# Mutations of a nanobody against UPF0235 protein A3840_02065

Target, UPF0235 protein A3840_02065 from Alphaproteobacteria: MQASGLILHVRVTPNAGRDAIMGVESRDDGTSVLRVRVAAVPDKGKANAALMALLARALDVPKSSLSLVSGETGRIKALAVKGDADLLAARARALA

Starting nanobody (VHH): QVQLQESGGGLVQPGGSLRLSCAASGFTSSIERMRWYRQAPGEEREFVAFIRISDGSTNYADSVKGRFTISRDNGKNTLYLQMNSLKPEDTAVYFCVADFAPFLQSWGQGTQVTVSS

The predicted pose of the binder on its target:
Amino acid sequence: MQASGLILHVRVTPNAGRDAIMGVESRDDGTSVLRVRVAAVPDKGKANAALMALLARALDVPKSSLSLVSGETGRIKALAVKGDADLLAARARALA
Amino acid sequence: QVQLQESGGGLVQPGGSLRLSCAASGFTSSIERMRWYRQAPGEEREFVAFIRISDGSTNYADSVKGRFTISRDNGKNTLYLQMNSLKPEDTAVYFCVADFAPFLQSWGQGTQVTVSS
């Protein structure tokens, strides 16, 4: 787990009909993920690239602000995001 | 930039106490919850406790309830975990976590707690 900084937690469904953010999924342990669909096939390079492009647009940040931290091959992914914490918090809440 | 720095870990005998601290900075008022998690070698991370910022309500894992107390010092933006009646099973790296949104978090680097048998 990356120390310090902001981490986005997402559940990705690849090979979907279109790219979309589907809302928040609560989990039993009190954690949550943002559910995301991408049209790209589940090849790690393509689906991950599509995910990061979608999230960058949704959060209104440069794509270079996002990097994959964990879950390269899994559906649950953690992405580091650079930026102002208060602004990113507000933008993230708007996606829920 | 957000920083979470844990301190207060160490070696303690069974039955002893420790108080962990987590200094938080890099934001003004955007967090929703602060949490403690722990991870023992070879195990998955385990929820320990959280405190909700809006109303101060707390929640604890069953394994620590009655022994651990989470609290926060509003004046210093510091999270605490008072750990009493420590057992060897409590040996782990303890992580401070801040929730900025349901799926947006920051994690500290962790502090080691070792309870010698």

The site comprised a target helix running through Ala85 to Arg93, neighbouring strands bearing Leu6 to His9, Val24 and Leu34, and the amino terminus. The nanobody approached it mainly through CDR1 and CDR3.

All structures and binding outcomes here were predicted by computer, not measured. Residues are numbered sequentially along each chain, without an antibody numbering scheme. Every mutation was made in the binder, on the current lead, which was initially the starting nanobody.

## 1. Positions 28, 30, 33 and 102

Mutating threonine 28 to arginine, serine 30 to tyrosine, arginine 33 to histidine and proline 102 to asparagine made the modelled interaction far weaker. Thr28 and Ser30 in CDR1 had hydrogen-bonded to target Asp86, whereas the other two positions had contributed little contact. The mutant could not be placed reliably on the target, leaving the cause unresolved.

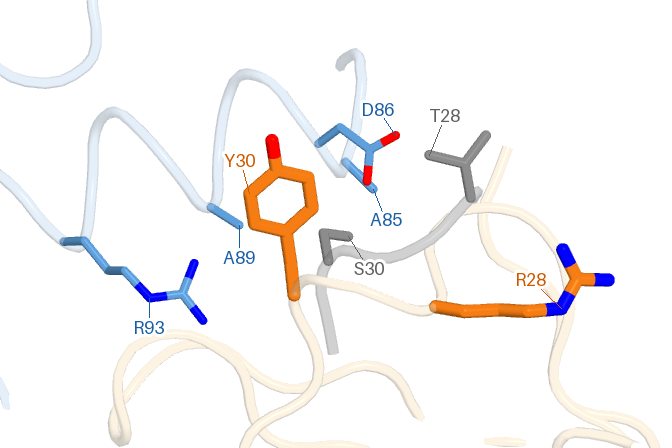
Serine 30 to tyrosine and threonine 28 to arginine (old side chains gray, new orange) beside target Ala85, Asp86, Ala89 and Arg93 (blue). Only one of the repeated predictions is pictured each time, with dashes for its possible hydrogen bonds; only those that persist from model to model count as bonds in the text.

## 2. Position 104

Changing leucine 104 to isoleucine sent computed binding sharply down. This CDR3 residue still met target Leu6, Leu8 and Ala92 but lost Leu88, and binder Thr28 lost its hydrogen bonds to target Asp86. Isoleucine branches closer to the backbone, which may have fitted this hydrophobic groove poorly.

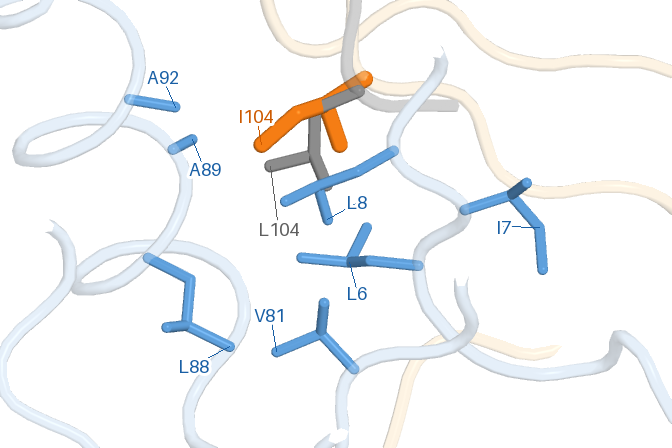
Leucine 104 to isoleucine among target Leu6, Leu8, Leu88 and Ala92.

## 3. Positions 27, 29, 103 and 105

With phenylalanine 27 to tryptophan, serine 29 to histidine, phenylalanine 103 to asparagine and glutamine 105 to phenylalanine, the modelled interface deteriorated greatly. No dependable binding arrangement emerged. Phe103 had filled a hydrophobic pocket between the target's strands and helix, and Gln105 had hydrogen-bonded to target His9; either loss could have contributed.

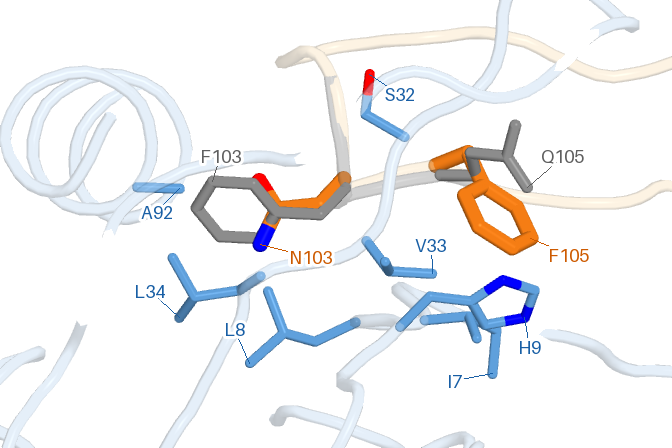
Phenylalanine 103 to asparagine and glutamine 105 to phenylalanine near target Ile7, Leu8, His9 and Leu34.

## 4. Position 101

Alanine 101 to threonine left computed binding essentially unchanged. The larger CDR3 side chain reached target Arg93 as well as Ala92, but binder Glu32 and Leu104 lost packing against those two residues, respectively. The changes may have offset each other, and the mutation was not retained.

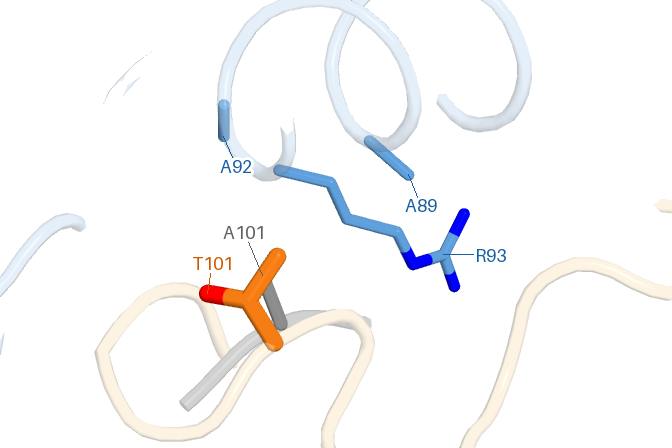
Alanine 101 to threonine beside target Ala89, Ala92 and Arg93.

## 5. Positions 30, 101, 103 and 106

Combining serine 30 to tyrosine, alanine 101 to threonine, phenylalanine 103 to tyrosine and serine 106 to tyrosine strengthened the modelled interaction. This design became the current lead.

Tyr106 traded serine's hydrogen bond to target Gly5 for packing against Gly5, Leu6 and Ala85. Tyr103 hydrogen-bonded to the backbone of target Ala92, and Thr101 rested against target Arg93. Tyr30 gave up serine's contacts with target Asp86, while binder Ser29 gained hydrogen bonds there. The gain could not be assigned to one mutation.

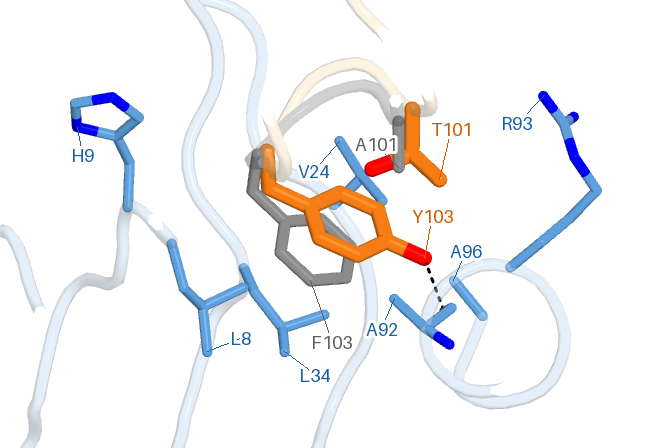
Phenylalanine 103 to tyrosine and alanine 101 to threonine near target Val24, Leu34, Ala92 and Arg93.

## 6. Position 106

Computed binding went down when tyrosine 106 was changed to glutamine. Glutamine kept contact with target Gly5 but not with Leu6 or Ala85, suggesting that the broad aromatic ring was useful for covering this nonpolar patch.

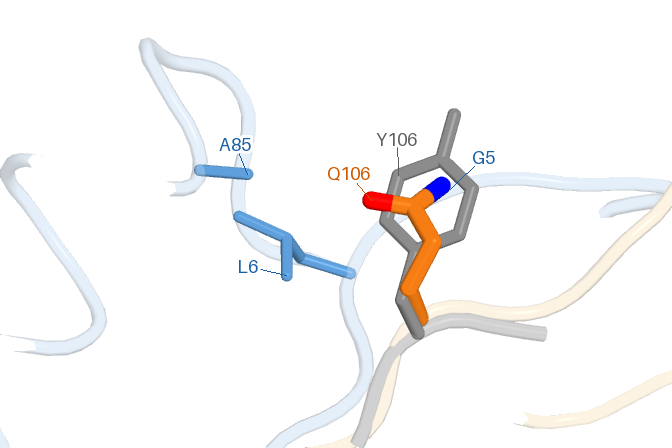
Tyrosine 106 to glutamine beside target Gly5, Leu6 and Ala85.

## 7. Position 28

Threonine 28 to phenylalanine weakened the modelled interaction. Threonine had hydrogen-bonded to target Asp86 through both backbone and side chain, whereas phenylalanine only grazed it. A bulky ring with no hydroxyl was probably a poor partner for the carboxylate.

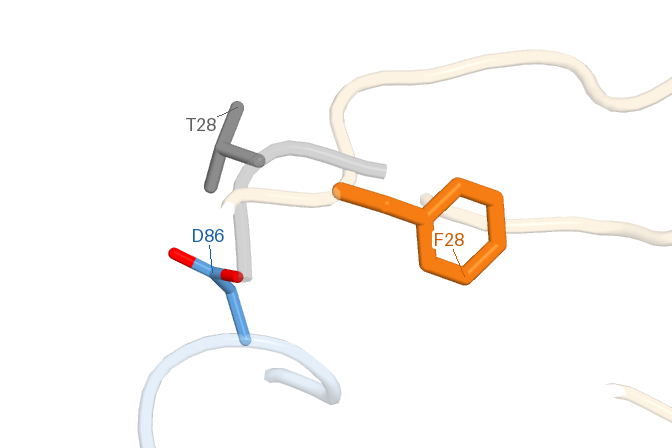
Threonine 28 to phenylalanine beside target Asp86.

## 8. Positions 28, 30, 103 and 106

The modelled interface deteriorated with threonine 28 to serine, tyrosine 30 to serine, tyrosine 103 to phenylalanine and tyrosine 106 to serine. Ser28 and Ser30 both hydrogen-bonded to target Asp86, but binder Ser29 lost bonds to it. Phe103 exchanged a hydrogen bond to target Ala92 for contact with Leu8. Ser106 lacked tyrosine's packing, a plausible contributor given design 6.

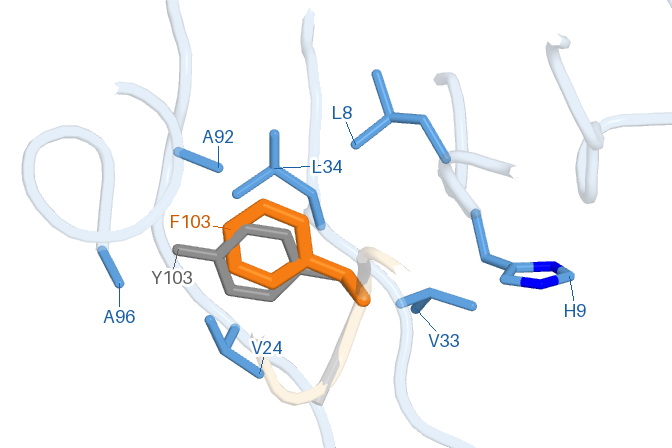
Tyrosine 103 to phenylalanine among target Leu8, Val24, Leu34 and Ala92.

## 9. Position 103

Tyrosine 103 to lysine made the modelled interaction much weaker. Lysine preserved the hydrogen bonds to the backbone of target His9 and Ala92 and lay against Leu8, Val24, Val33 and Leu34, but no longer packed against Ala92 or Ala96. Placing a slender, charged side chain in a hydrophobic pocket probably cost more than those bonds could repay.

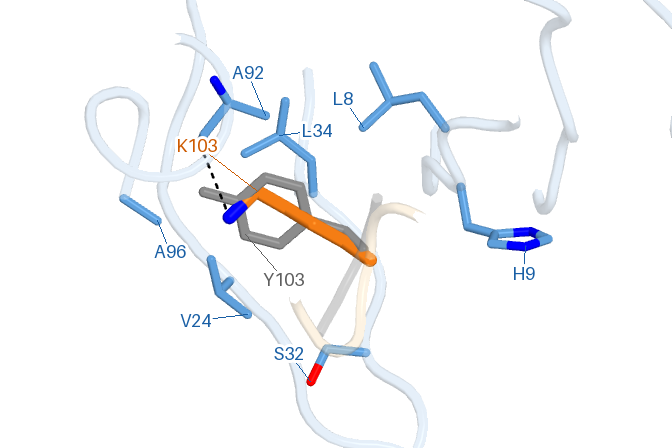
Tyrosine 103 to lysine among target Leu8, His9, Val24, Leu34 and Ala92.

## 10. Position 35

Changing arginine 35 to phenylalanine lowered computed binding. A hydrogen bond to the backbone of target Gly30 gave way to packing against Thr31. Elsewhere, binder Ser29 and Arg45 each lost a hydrogen bond and Tyr106 left target Ala85, so the ring may have shifted the nanobody's seating.

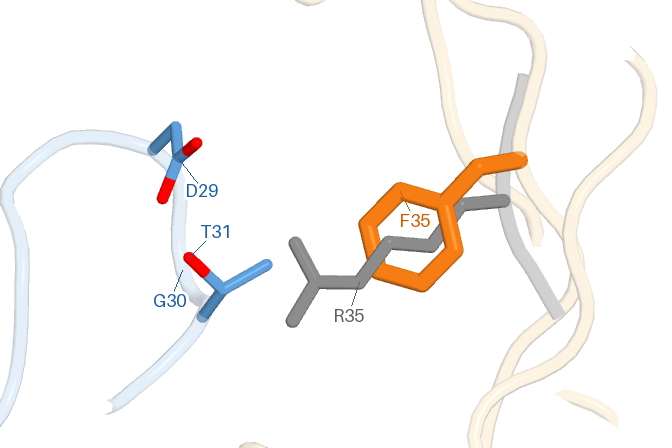
Arginine 35 to phenylalanine beside target Asp29, Gly30 and Thr31.

## 11. Position 35

With arginine 35 to glutamine, the modelled interface held about level, and the current lead was kept. Glutamine made no consistent target contact. Arginine's bond to target Gly30 therefore seemed dispensable, implying that the decline in design 10 came from introducing the ring.

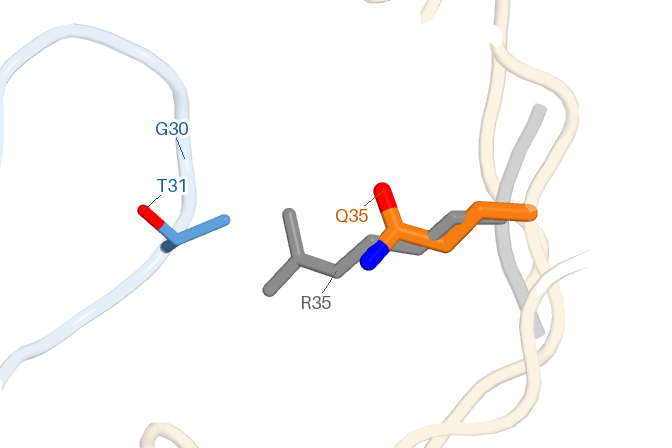
Arginine 35 to glutamine beside target Gly30 and Thr31.

## 12. Positions 26 and 103

Glycine 26 to threonine, together with tyrosine 103 to phenylalanine, improved the modelled interface and gave a new current lead. Phe103 lost the bond to target Ala92 but added packing against Leu8. Thr26, like glycine, scarcely contacted target Asp86, although neighbouring binder Phe27 now met target Ala85. Better pocket packing or a repositioned CDR1 could have been responsible; neither mutation was tested alone.

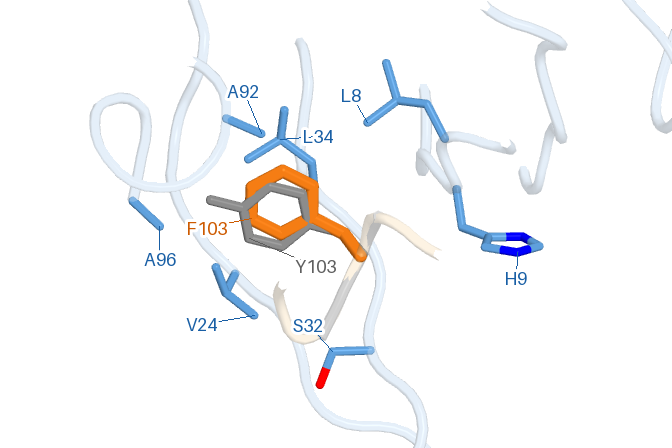
Tyrosine 103 to phenylalanine among target Leu8, Val24, Leu34, Ala92 and Ala96.

## 13. Position 28

Computed binding fell with threonine 28 to serine. The hydroxyl still bonded to target Asp86, but the backbone bond disappeared, as did two bonds from binder Ser29. Binder Tyr30 gained packing along the helix, apparently without compensating. Threonine's methyl group may have helped hold CDR1 in shape around the aspartate.

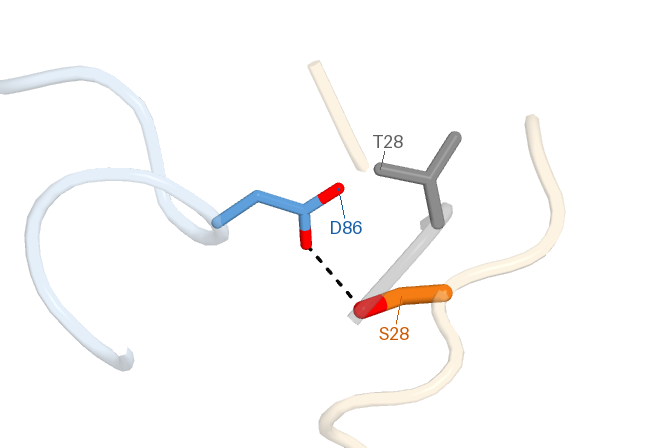
Threonine 28 to serine beside target Asp86.

## 14. Positions 30, 35, 103 and 106

Tyrosine 30 to methionine, arginine 35 to lysine, phenylalanine 103 to glycine and tyrosine 106 to phenylalanine together weakened the modelled interaction greatly. Gly103 kept its backbone bond to target His9 but lost all pocket packing, the likeliest though unproven cause. Met30 and Lys35 replaced hydrogen bonds with packing, Phe106 missed target Ala85, and CDR1 lost backbone bonds to target Asp86.

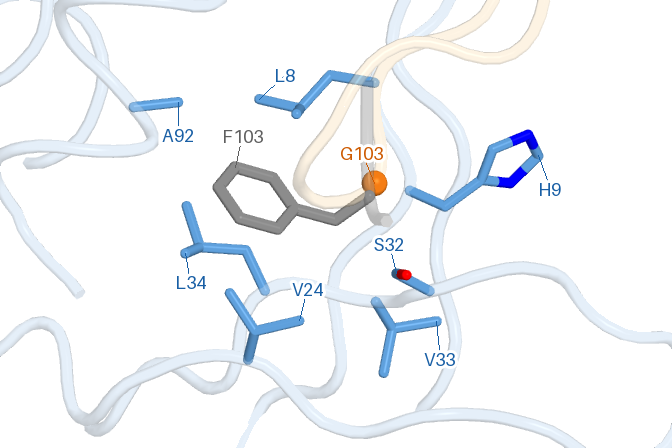
Phenylalanine 103 to glycine among target Leu8, His9, Val24, Val33, Leu34 and Ala92.

## 15. Positions 26, 27, 29 and 101

After threonine 26 to alanine, phenylalanine 27 to tyrosine, serine 29 to tyrosine and threonine 101 to alanine, computed binding went down. None of the three new CDR1 residues held a lasting target contact, and Ala101 only brushed the helix. Losing Ser29's hydrogen bonds to target Asp86 was one plausible cause.

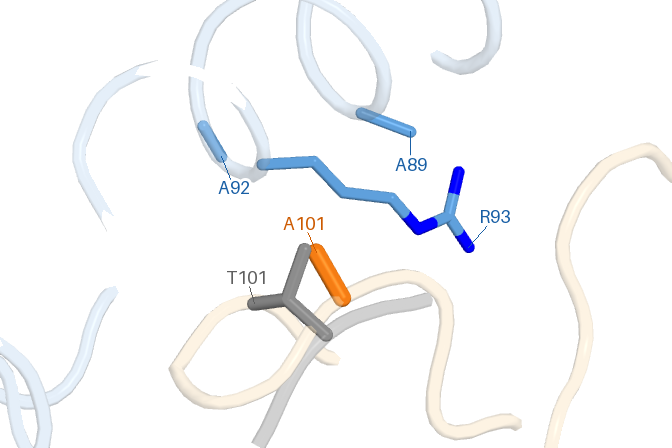
Threonine 101 to alanine beside target Ala89, Ala92 and Arg93.

## 16. Position 105

The modelled interaction grew stronger with glutamine 105 to aspartate, and this design became the current lead. Aspartate kept the backbone pairing with target Ile7 and the hydrogen bond to His9. Packing against His9 was lost, as was binder Arg35's bond to target Gly30, so the contacts alone did not explain the gain. A carboxylate may have been a better partner for the histidine.

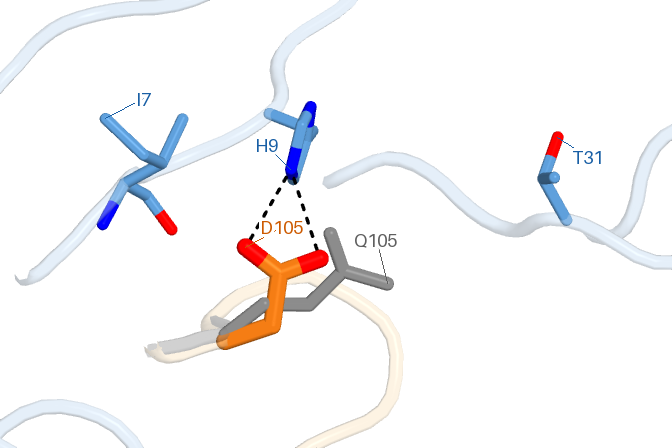
Glutamine 105 to aspartate beside target Ile7, His9 and Thr31.

## 17. Position 100

Phenylalanine 100 to tryptophan caused a large deterioration of the modelled interface. Tryptophan still lay against target Leu6, Ala85 and Ala89, but packing replaced the backbone hydrogen bond to Arg93, and binder Thr101 lost contact with target Ala92. The larger ring may have pushed CDR3 out of position on the helix.

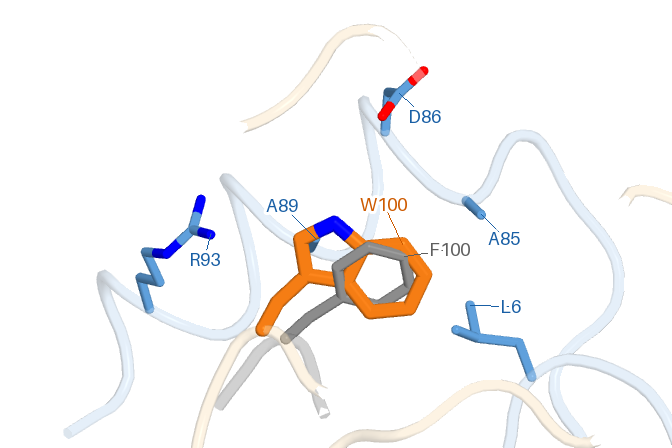
Phenylalanine 100 to tryptophan among target Leu6, Ala85, Ala89 and Arg93.

## The final design and the target's preferences

Design 16 was the best overall, with a confidently modelled interface and far stronger predicted binding than the start. It carried glycine 26 to threonine, serine 30 to tyrosine, alanine 101 to threonine, glutamine 105 to aspartate and serine 106 to tyrosine.

Final nanobody: QVQLQESGGGLVQPGGSLRLSCAASTFTSYIERMRWYRQAPGEEREFVAFIRISDGSTNYADSVKGRFTISRDNGKNTLYLQMNSLKPEDTAVYFCVADFTPFLDYWGQGTQVTVSS

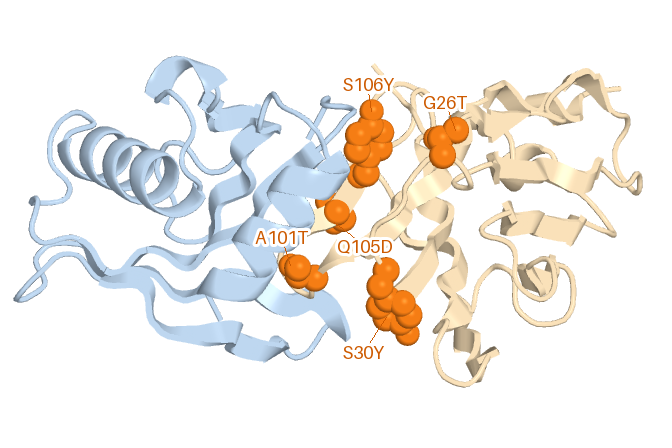
The final complex, with the target pale blue, the binder pale orange and side chains differing from the start as orange spheres.

The predictions favored a closely fitted, largely hydrophobic CDR3 between the target's strands and helix. Binder position 103 suited an uncharged aromatic ring in the pocket around target Val24 and Leu34, with Phe100, Leu104 and Tyr106 clustered over target Leu6. Backbone bonds from binder positions 103, 105 and 107 paired with target His9, Ile7 and Gly5, and aspartate was preferred to glutamine at 105. In CDR1, the favored arrangement set the small hydroxyl-bearing Thr28 and Ser29 against target Asp86.

In the binder, the predictions argued against lysine at 103, isoleucine at 104, tryptophan at 100, glutamine at 106, phenylalanine at 28 or 35, and trimming Thr28 to serine.